# Side-chain replacements in a minibinder for ribosomal protein uL29

The target is uL29, a protein of the large ribosomal subunit, here from Planctomycetota.

Target sequence: MTSLTELHEMSDEQLDATAKEAAETLFRLRFQSQSERLNTPSEIRKNRRLIARVKTIQTQRERAAQNA

Starting design, a 94-residue minibinder: SDNFSDDEKDEIAEAIAEIFNNNLGIPLPKALKFMKKAVKKSPKFAKKAAKLAKKAPKLPPGEAEQEAIKILIDFVLDNPELIDEFLKTIFPLP

Predicted starting complex, target first:
Amino acid sequence: MTSLTELHEMSDEQLDATAKEAAETLFRLRFQSQSERLNTPSEIRKNRRLIARVKTIQTQRERAAQNA
Amino acid sequence: SDNFSDDEKDEIAEAIAEIFNNNLGIPLPKALKFMKKAVKKSPKFAKKAAKLAKKAPKLPPGEAEQEAIKILIDFVLDNPELIDEFLKTIFPLP
């Protein structure tokens, strides 16, 4: 699980890639779970949380750039 | 340019929703509801979706859905307040 400290150390490009990978994982979980029973609501929650954290950091950086 | 009429927006949303319904098994009413919101909220999404709707009949099976997934992901990441509705759209209720 990617820590909040690790996310803050990422470049903007790395943050974008991280959020995109998490969103792509959610689509994969949707289509894998249709043909196989997956007991991983925690993986859905983990990826949702990761996207939310990345977007929070990006917003913080945008506000800092506007207020500088 | 970027100005789509309400009828054009509905046509775009229907075309993209059909890609998700036909290829990914997402129920059409759920897909259409979300795609109508996305087209209305984001001119960027509407332009990409219109382009895909025009190309989709000429694309090999599977390529239209891959492109639809990509533009939807970009929209959700640009509009994170919609992530819960997005998840309800792509995952069945328990």
């Amino acid at each position: 699980m990617t820590s909040l400290t690790e996310l803050h150390e990422m470049s903007d490009e790395q943050l974008d890639a991280t959020a995109k990978e998490a969103a792509e994982t959610l689509f994969r979980l949707r289509f894998q779970s249709q043909s196989e029973r997956l007991n991983t609501p925690s993986e859905i929650r983990k990826n949702r949380r990761l996207i939310a954290r990345v977007k929070t950091i990006q917003t913080q950086r945008e506000r800092a750039a506007q207020n500088a | 340019s970027d100005n789509f009429s309400d009828d054009e927006k509905d046509e775009i949303a229907e075309a993209i929703a059909e890609i998700f319904n036909n290829n990914l098994g997402i129920p059409l009413p759920k897909a259409l509801k979300f795609m109508k919101k996305a087209v209305k909220k984001s001119p960027k999404f509407a332009k990409k979706a219109a382009k895909l709707a025009k190309k989709a009949p000429k694309l090999p099976p599977g390529e239209a859905e891959q492109e639809a997934i990509k533009i939807l992901i970009d929209f959700v990441l640009d509009n994170p307040e919609l992530i819960d509705e997005f998840l309800k759209t792509i995952f069945p209720l328990p």

The site lies on the target's helices. It combines the aromatic rings of Phe27 and Phe31 and aliphatic residues such as Ala19, Leu26 and Ile51 with the basic side chains of Lys20, Arg30, Arg48 and Lys55. The starting binder meets it with helices 1, 4 and 5 and the loop that follows helix 5.

All structures and effects described here are computed, and none is measured by experiment. Each round alters the running best and is compared with it.

1. Binder leucine 24 to phenylalanine has a positive predicted effect. The leucine rests against target Phe31; the phenylalanine keeps that contact and adds a backbone hydrogen bond with target Arg30. The pose also shifts, moving binder Phe20 and Ile69 from target Phe27 to Phe31, so the gain may reflect repositioning as well as aromatic pairing. Phe24 is carried forward.

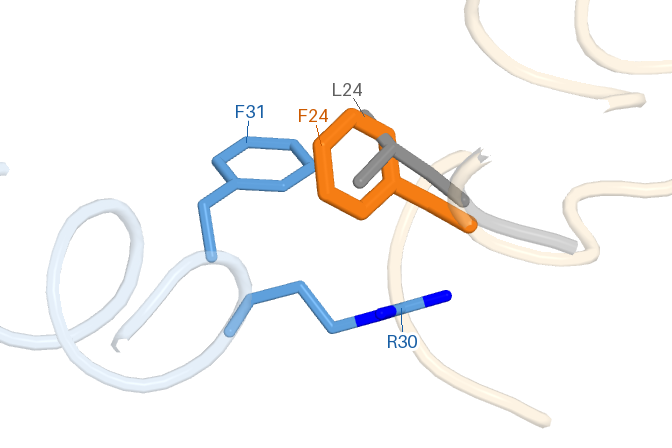
Leucine 24 to phenylalanine beside target Arg30 and Phe31, with the old binder laid onto the new pose, the old side chain gray, the new one orange and target residues blue. Throughout, dashed lines are the polar contacts of just the one model drawn; only those that persist from model to model count as bonds in the text.

2. With asparagine 21 to serine and phenylalanine 24 to leucine, predicted binding is reduced. Neither side chain at position 21 has a steady partner on the target. Leu24 still touches target Phe31, but the hydrogen bond with Arg30 disappears and the contact changes of round 1 are reversed, making position 24 the likelier cause. The running best stands.

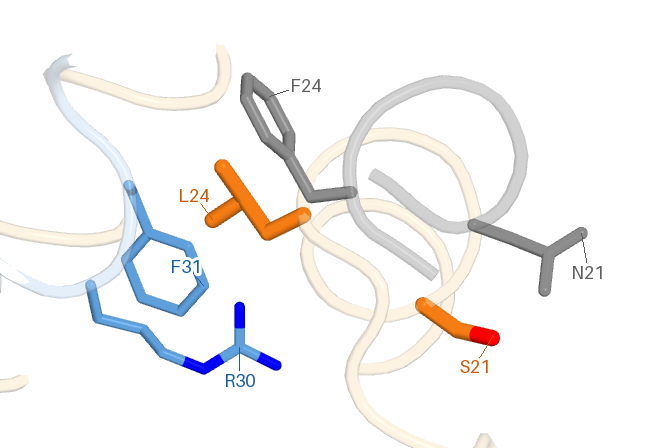
Asparagine 21 to serine and phenylalanine 24 to leucine, with target Arg30 and Phe31.

3. Lysine 88 to glutamate, together with isoleucine 90 to phenylalanine, is predicted to be advantageous. Both lie in helix 5. Lys88 has no lasting contact, whereas Glu88 forms a salt bridge with target Arg48. Phe90 retains contact with target Phe27 and a backbone hydrogen bond with Arg30, but gives up the isoleucine's packing against Arg30 and Phe31. As the pose shifts, binder Phe20 and Phe24 meet target Phe27, and binder Gly25 gains a backbone hydrogen bond with target Arg30. Charge pairing and aromatic packing may each contribute, and both replacements are kept.

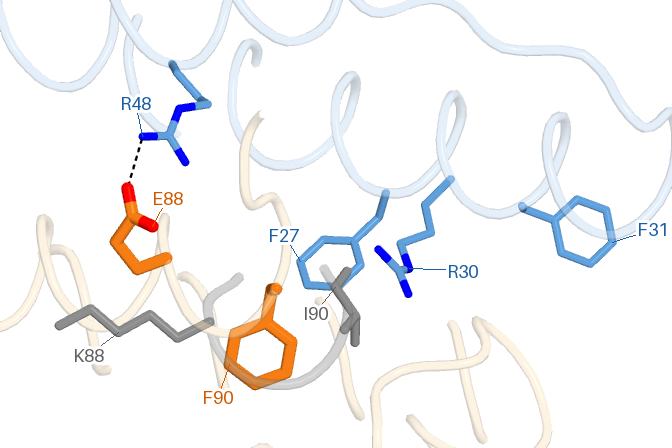
Lysine 88 to glutamate and isoleucine 90 to phenylalanine, with target Phe27, Arg30, Phe31 and Arg48.

4. Leucine 77 to serine with leucine 87 to phenylalanine is predicted to be severely damaging. In the running best, Leu77 of helix 4 covers target Ala19 and Lys20, while Leu87 of helix 5 lies against target Arg48 and Ile51. The variant cannot be placed reliably on the target. Lost nonpolar surface at 77 or crowding at 87 could be responsible, and neither replacement is retained.

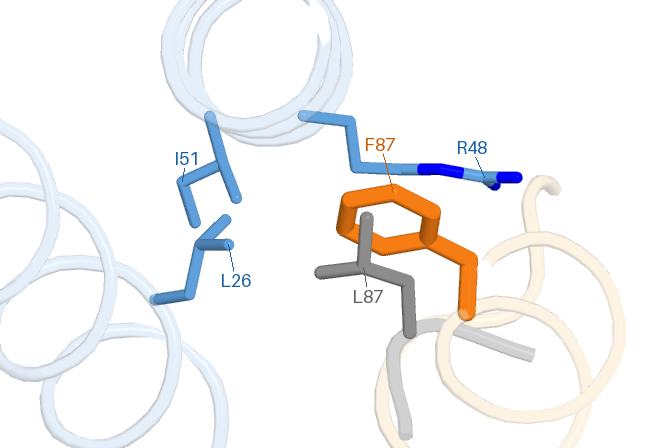
Leucine 87 to phenylalanine near target Leu26, Arg48 and Ile51.

5. For phenylalanine 24 to serine, the predicted effect is strongly negative. Serine still contacts target Arg30 and makes backbone hydrogen bonds with it and Gln34, but no longer reaches Phe27 or Phe31. Binder Gly25 also loses its hydrogen bond. A new polar contact apparently cannot make up for nonpolar cover of the target's rings, so Phe24 stays.

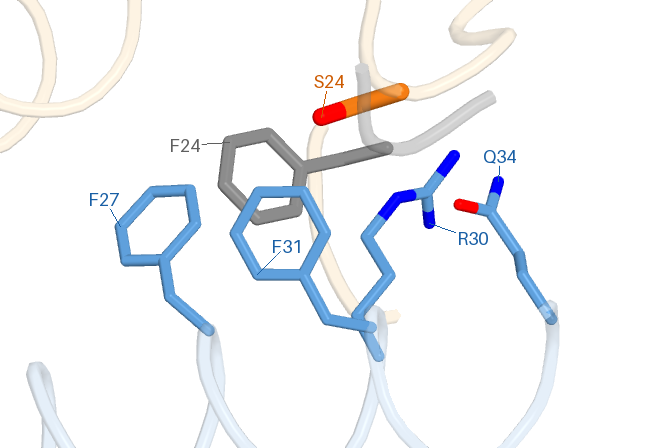
Phenylalanine 24 to serine among target Phe27, Arg30, Phe31 and Gln34.

6. Proline 80 to tyrosine reduces predicted binding. The proline, in helix 5, only grazes target Lys55; the tyrosine hydrogen-bonds to target Asp16 and Gln58 and leans on the latter. These added contacts do not explain the decline. Proline's rigid backbone may matter to the helix, and it remains in place.

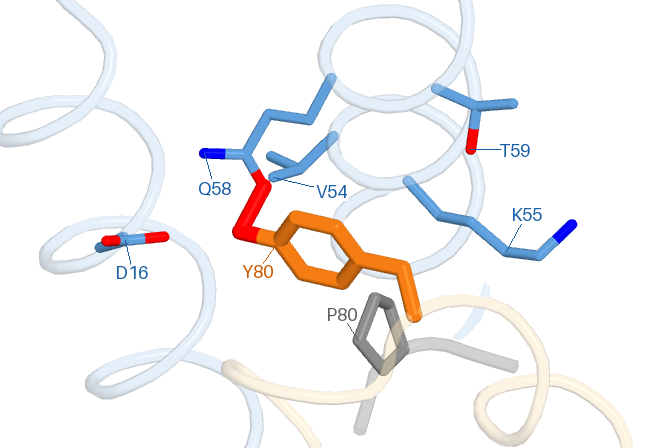
Proline 80 to tyrosine with target Asp16, Lys55 and Gln58.

7. Predicted binding is greatly reduced by isoleucine 69 to leucine plus phenylalanine 90 to isoleucine. Both original residues touch target Phe27, from helices 4 and 5 respectively, and the variant has no dependable pose. Reshaping both neighbours of that ring may spoil the fit around it, although their effects cannot be separated. The pair is dropped.

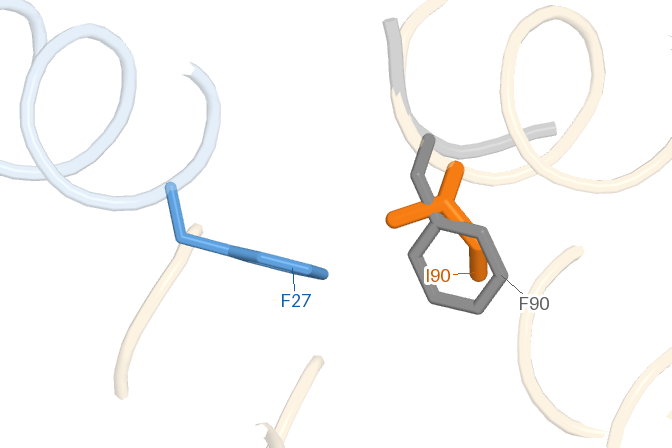
Phenylalanine 90 to isoleucine beside target Phe27, with the variant laid onto the earlier pose.

8. Phenylalanine 91 to methionine has a large negative predicted effect. From the loop after helix 5, Phe91 nestles among target Leu26, Phe27, Arg30 and Arg48, and makes a backbone hydrogen bond with Arg48. With methionine, the binder's placement becomes uncertain. A flexible chain, though hydrophobic, probably cannot supply the broad face of a ring. The running best is unchanged.

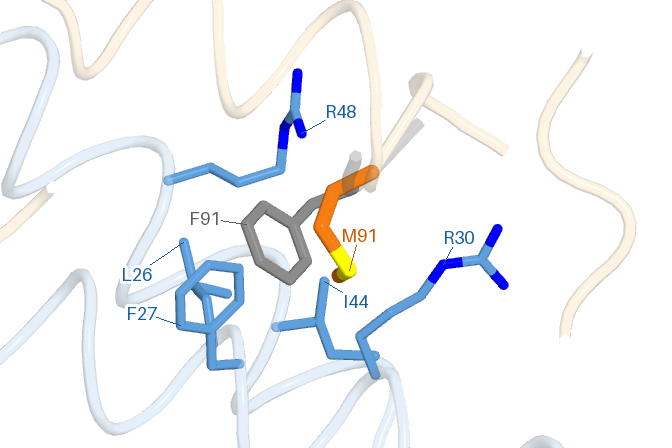
Phenylalanine 91 to methionine amid target Leu26, Phe27, Arg30, Ile44 and Arg48.

9. Phenylalanine 91 to aspartate is predicted to be highly damaging. A carboxylate might in principle pair with target Arg30 or Arg48, but no convincing complex emerges. The short, charged side chain is presumably a poor partner for target Leu26 and Phe27, and it is not adopted.

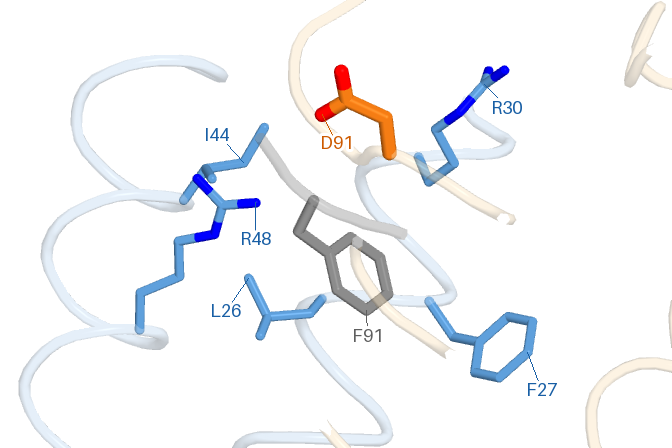
Phenylalanine 91 to aspartate amid target Leu26, Phe27, Arg30, Ile44 and Arg48.

10. Changing phenylalanine 91 to isoleucine sharply reduces predicted binding. Again no trustworthy pose replaces the ring's contacts. Isoleucine is nonpolar but shorter and branched near the backbone, which suggests that this position needs reach and shape as well as hydrophobicity. Phe91 is retained.

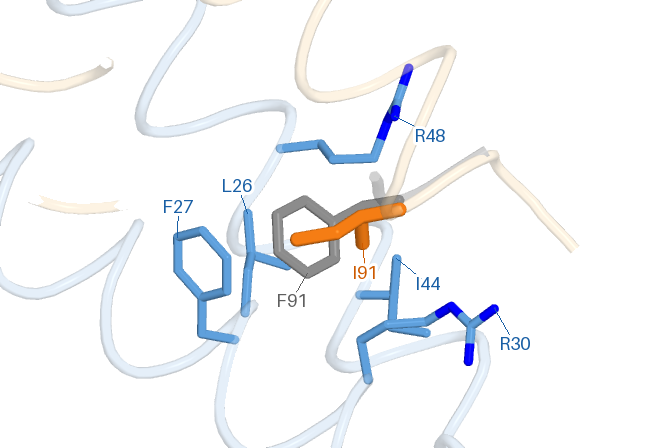
Phenylalanine 91 to isoleucine amid target Leu26, Phe27, Arg30, Ile44 and Arg48.

11. The predicted effect of leucine 93 to phenylalanine is negative. This loop leucine lies along target Arg45 and Arg48, which the phenylalanine merely brushes. Binder Glu88 loses its salt bridge, Gly25 its hydrogen bond and Phe24 its contact with target Phe27. The larger side chain seems to seat poorly and disturb the wider interface, so Leu93 stays.

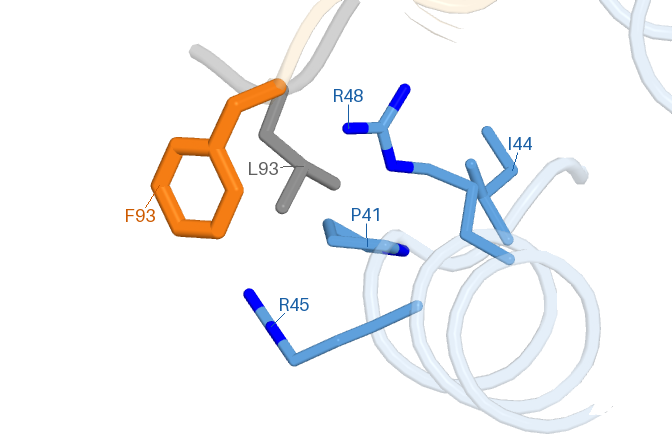
Leucine 93 to phenylalanine near target Pro41, Ile44, Arg45 and Arg48.

12. Isoleucine 69 to valine with phenylalanine 91 to alanine is predicted to be very damaging. Both original residues contact target Phe27, and the variant's position cannot be resolved with confidence. Given rounds 8 to 10, removal of the ring at 91 is a plausible cause, but this pair does not isolate it. Both replacements are set aside.

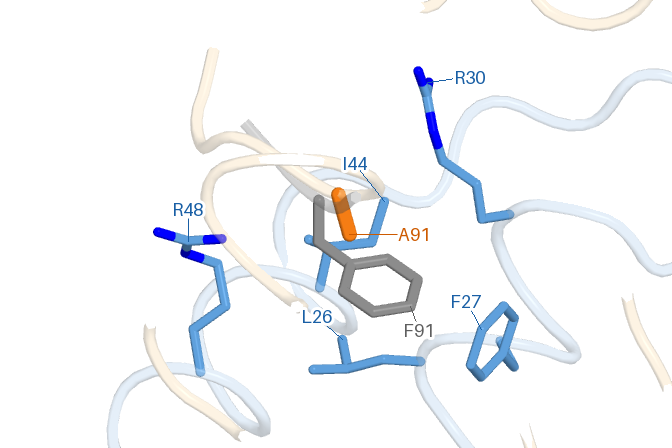
Phenylalanine 91 to alanine amid target Leu26, Phe27, Arg30, Ile44 and Arg48.

13. Combining isoleucine 69 to leucine with phenylalanine 86 to isoleucine greatly reduces predicted binding. Binder Phe86, in helix 5, adjoins target Phe27, as does binder Ile69. No reliable pose is obtained, perhaps because packing around that ring is disrupted. Leu69 also appears in round 7, so blame cannot be assigned to the missing phenylalanine in either case. The running best stands.

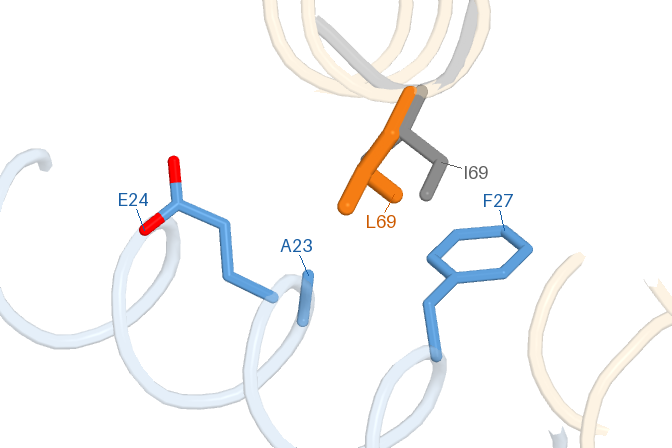
Isoleucine 69 to leucine near target Ala23, Glu24 and Phe27, with the variant laid onto the earlier pose.

14. Isoleucine 69 to valine alone improves predicted binding. Valine is one carbon smaller, keeps the branching near the backbone and still touches target Phe27. Binder Pro80 gains a backbone hydrogen bond with target Lys55, while binder Phe90 loses its bond with target Arg30. The smaller residue may let the surfaces settle better, though the contacts give no clear reason. Val69 is carried forward, and the result points to Ala91 as the liability in round 12.

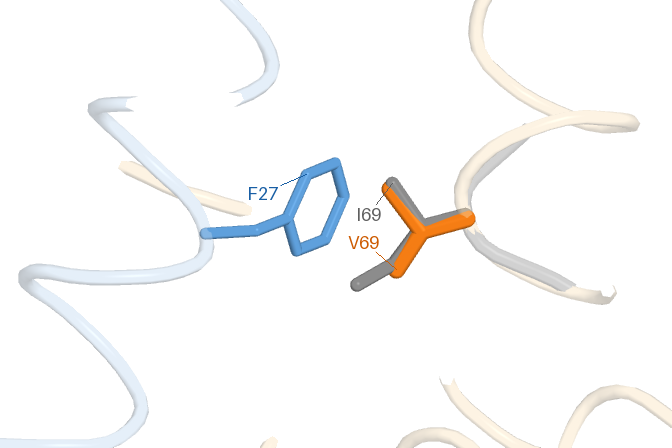
Isoleucine 69 to valine beside target Phe27.

15. For glutamate 65 to phenylalanine with leucine 93 to proline, the predicted effect is strongly negative. Glu65, in helix 4, has no persistent contact, whereas Phe65 reaches target Phe31. However, binder Phe24 loses that same ring, and both it and Gly25 lose their hydrogen bonds with target Arg30. Pro93 keeps target Arg48 but not Arg45. Competition for the ring or a stiffened loop could account for the result, and the pair is discarded.

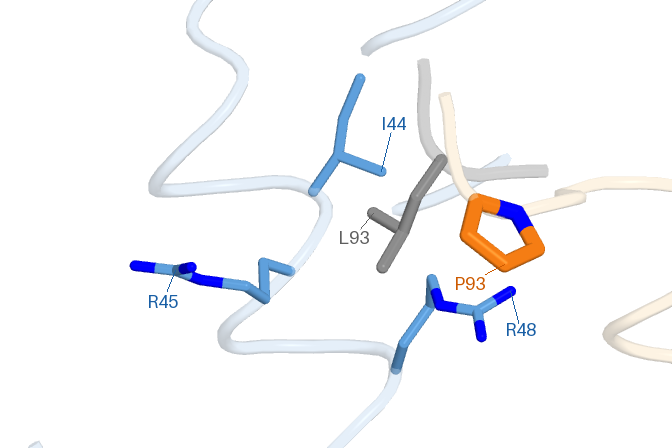
Leucine 93 to proline near target Ile44, Arg45 and Arg48.

16. Phenylalanine 24 to leucine, glutamate 65 to leucine and isoleucine 83 to valine are together predicted to be advantageous. Leu65 gains contact with target Phe31, while Leu24 preserves the phenylalanine's contacts with target Phe27, Arg30 and Phe31, including the hydrogen bond. Val83, like the isoleucine, meets target Ile51 and Lys55. Binder Phe90 regains its backbone hydrogen bond and Pro80 loses its own. Leucine at 24 fares worse than phenylalanine in round 1, so its value may depend on its surroundings, with the two leucines perhaps sharing target Phe31 comfortably. All three replacements are kept, though none can be credited alone.

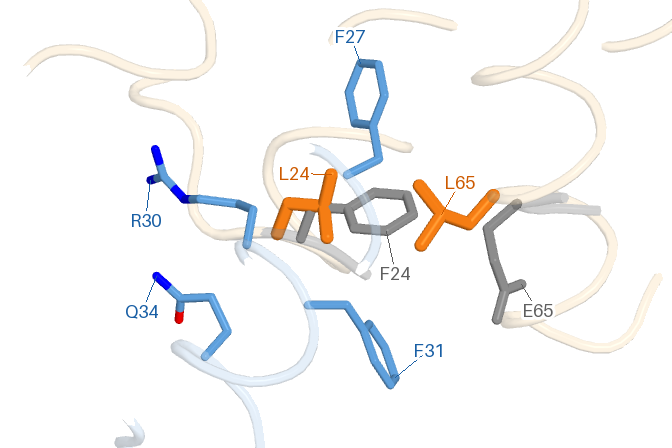
Phenylalanine 24 to leucine and glutamate 65 to leucine, with target Phe27, Arg30, Phe31 and Gln34.

The design from round 16 is the best overall, with a confidently modelled interface and predicted binding far better than that of the start. It differs from the start by Leu65, Val69, Val83, Glu88 and Phe90.

Final sequence: SDNFSDDEKDEIAEAIAEIFNNNLGIPLPKALKFMKKAVKKSPKFAKKAAKLAKKAPKLPPGEALQEAVKILIDFVLDNPELVDEFLETFFPLP

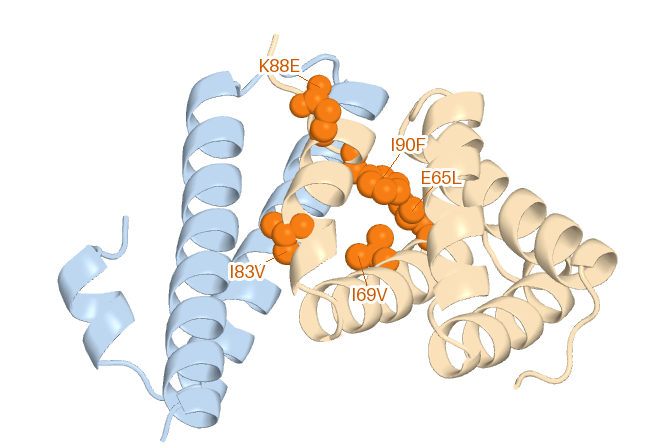
The whole final complex, with the target pale blue, the binder pale orange and side chains that differ from the start as orange spheres.

The predictions favor a nonpolar enclosure for the target's aromatic rings. Binder Phe20, Leu24, Val69, Ile73, Phe86, Phe90 and Phe91 surround target Phe27, while binder Leu24 and Leu65 cover target Phe31. The clearest preference is for phenylalanine at 91. Position 24 needs a sizeable hydrophobic residue, and 69 does better with valine than with isoleucine.

Aliphatic side chains at binder positions 77, 83, 87 and 93 suit the rest of the site, probably by lying along the hydrocarbon portions of its lysines and arginines. Polar recognition comes from backbone hydrogen bonds with target Arg30 and Arg48 and a salt bridge from binder Asp84 to target Lys55; the earlier bridge from binder Glu88 is not among the final contacts.

The predictions argue against serine at 24, tyrosine at 80, phenylalanine at 93 and removal of the ring at 91. They also advise caution with the pairs that change 77 with 87, put phenylalanine at 65 with proline at 93, or combine leucine at 69 with loss of a ring at 86 or 90. Added bulk or extra hydrogen bonds alone do not ensure better predicted binding.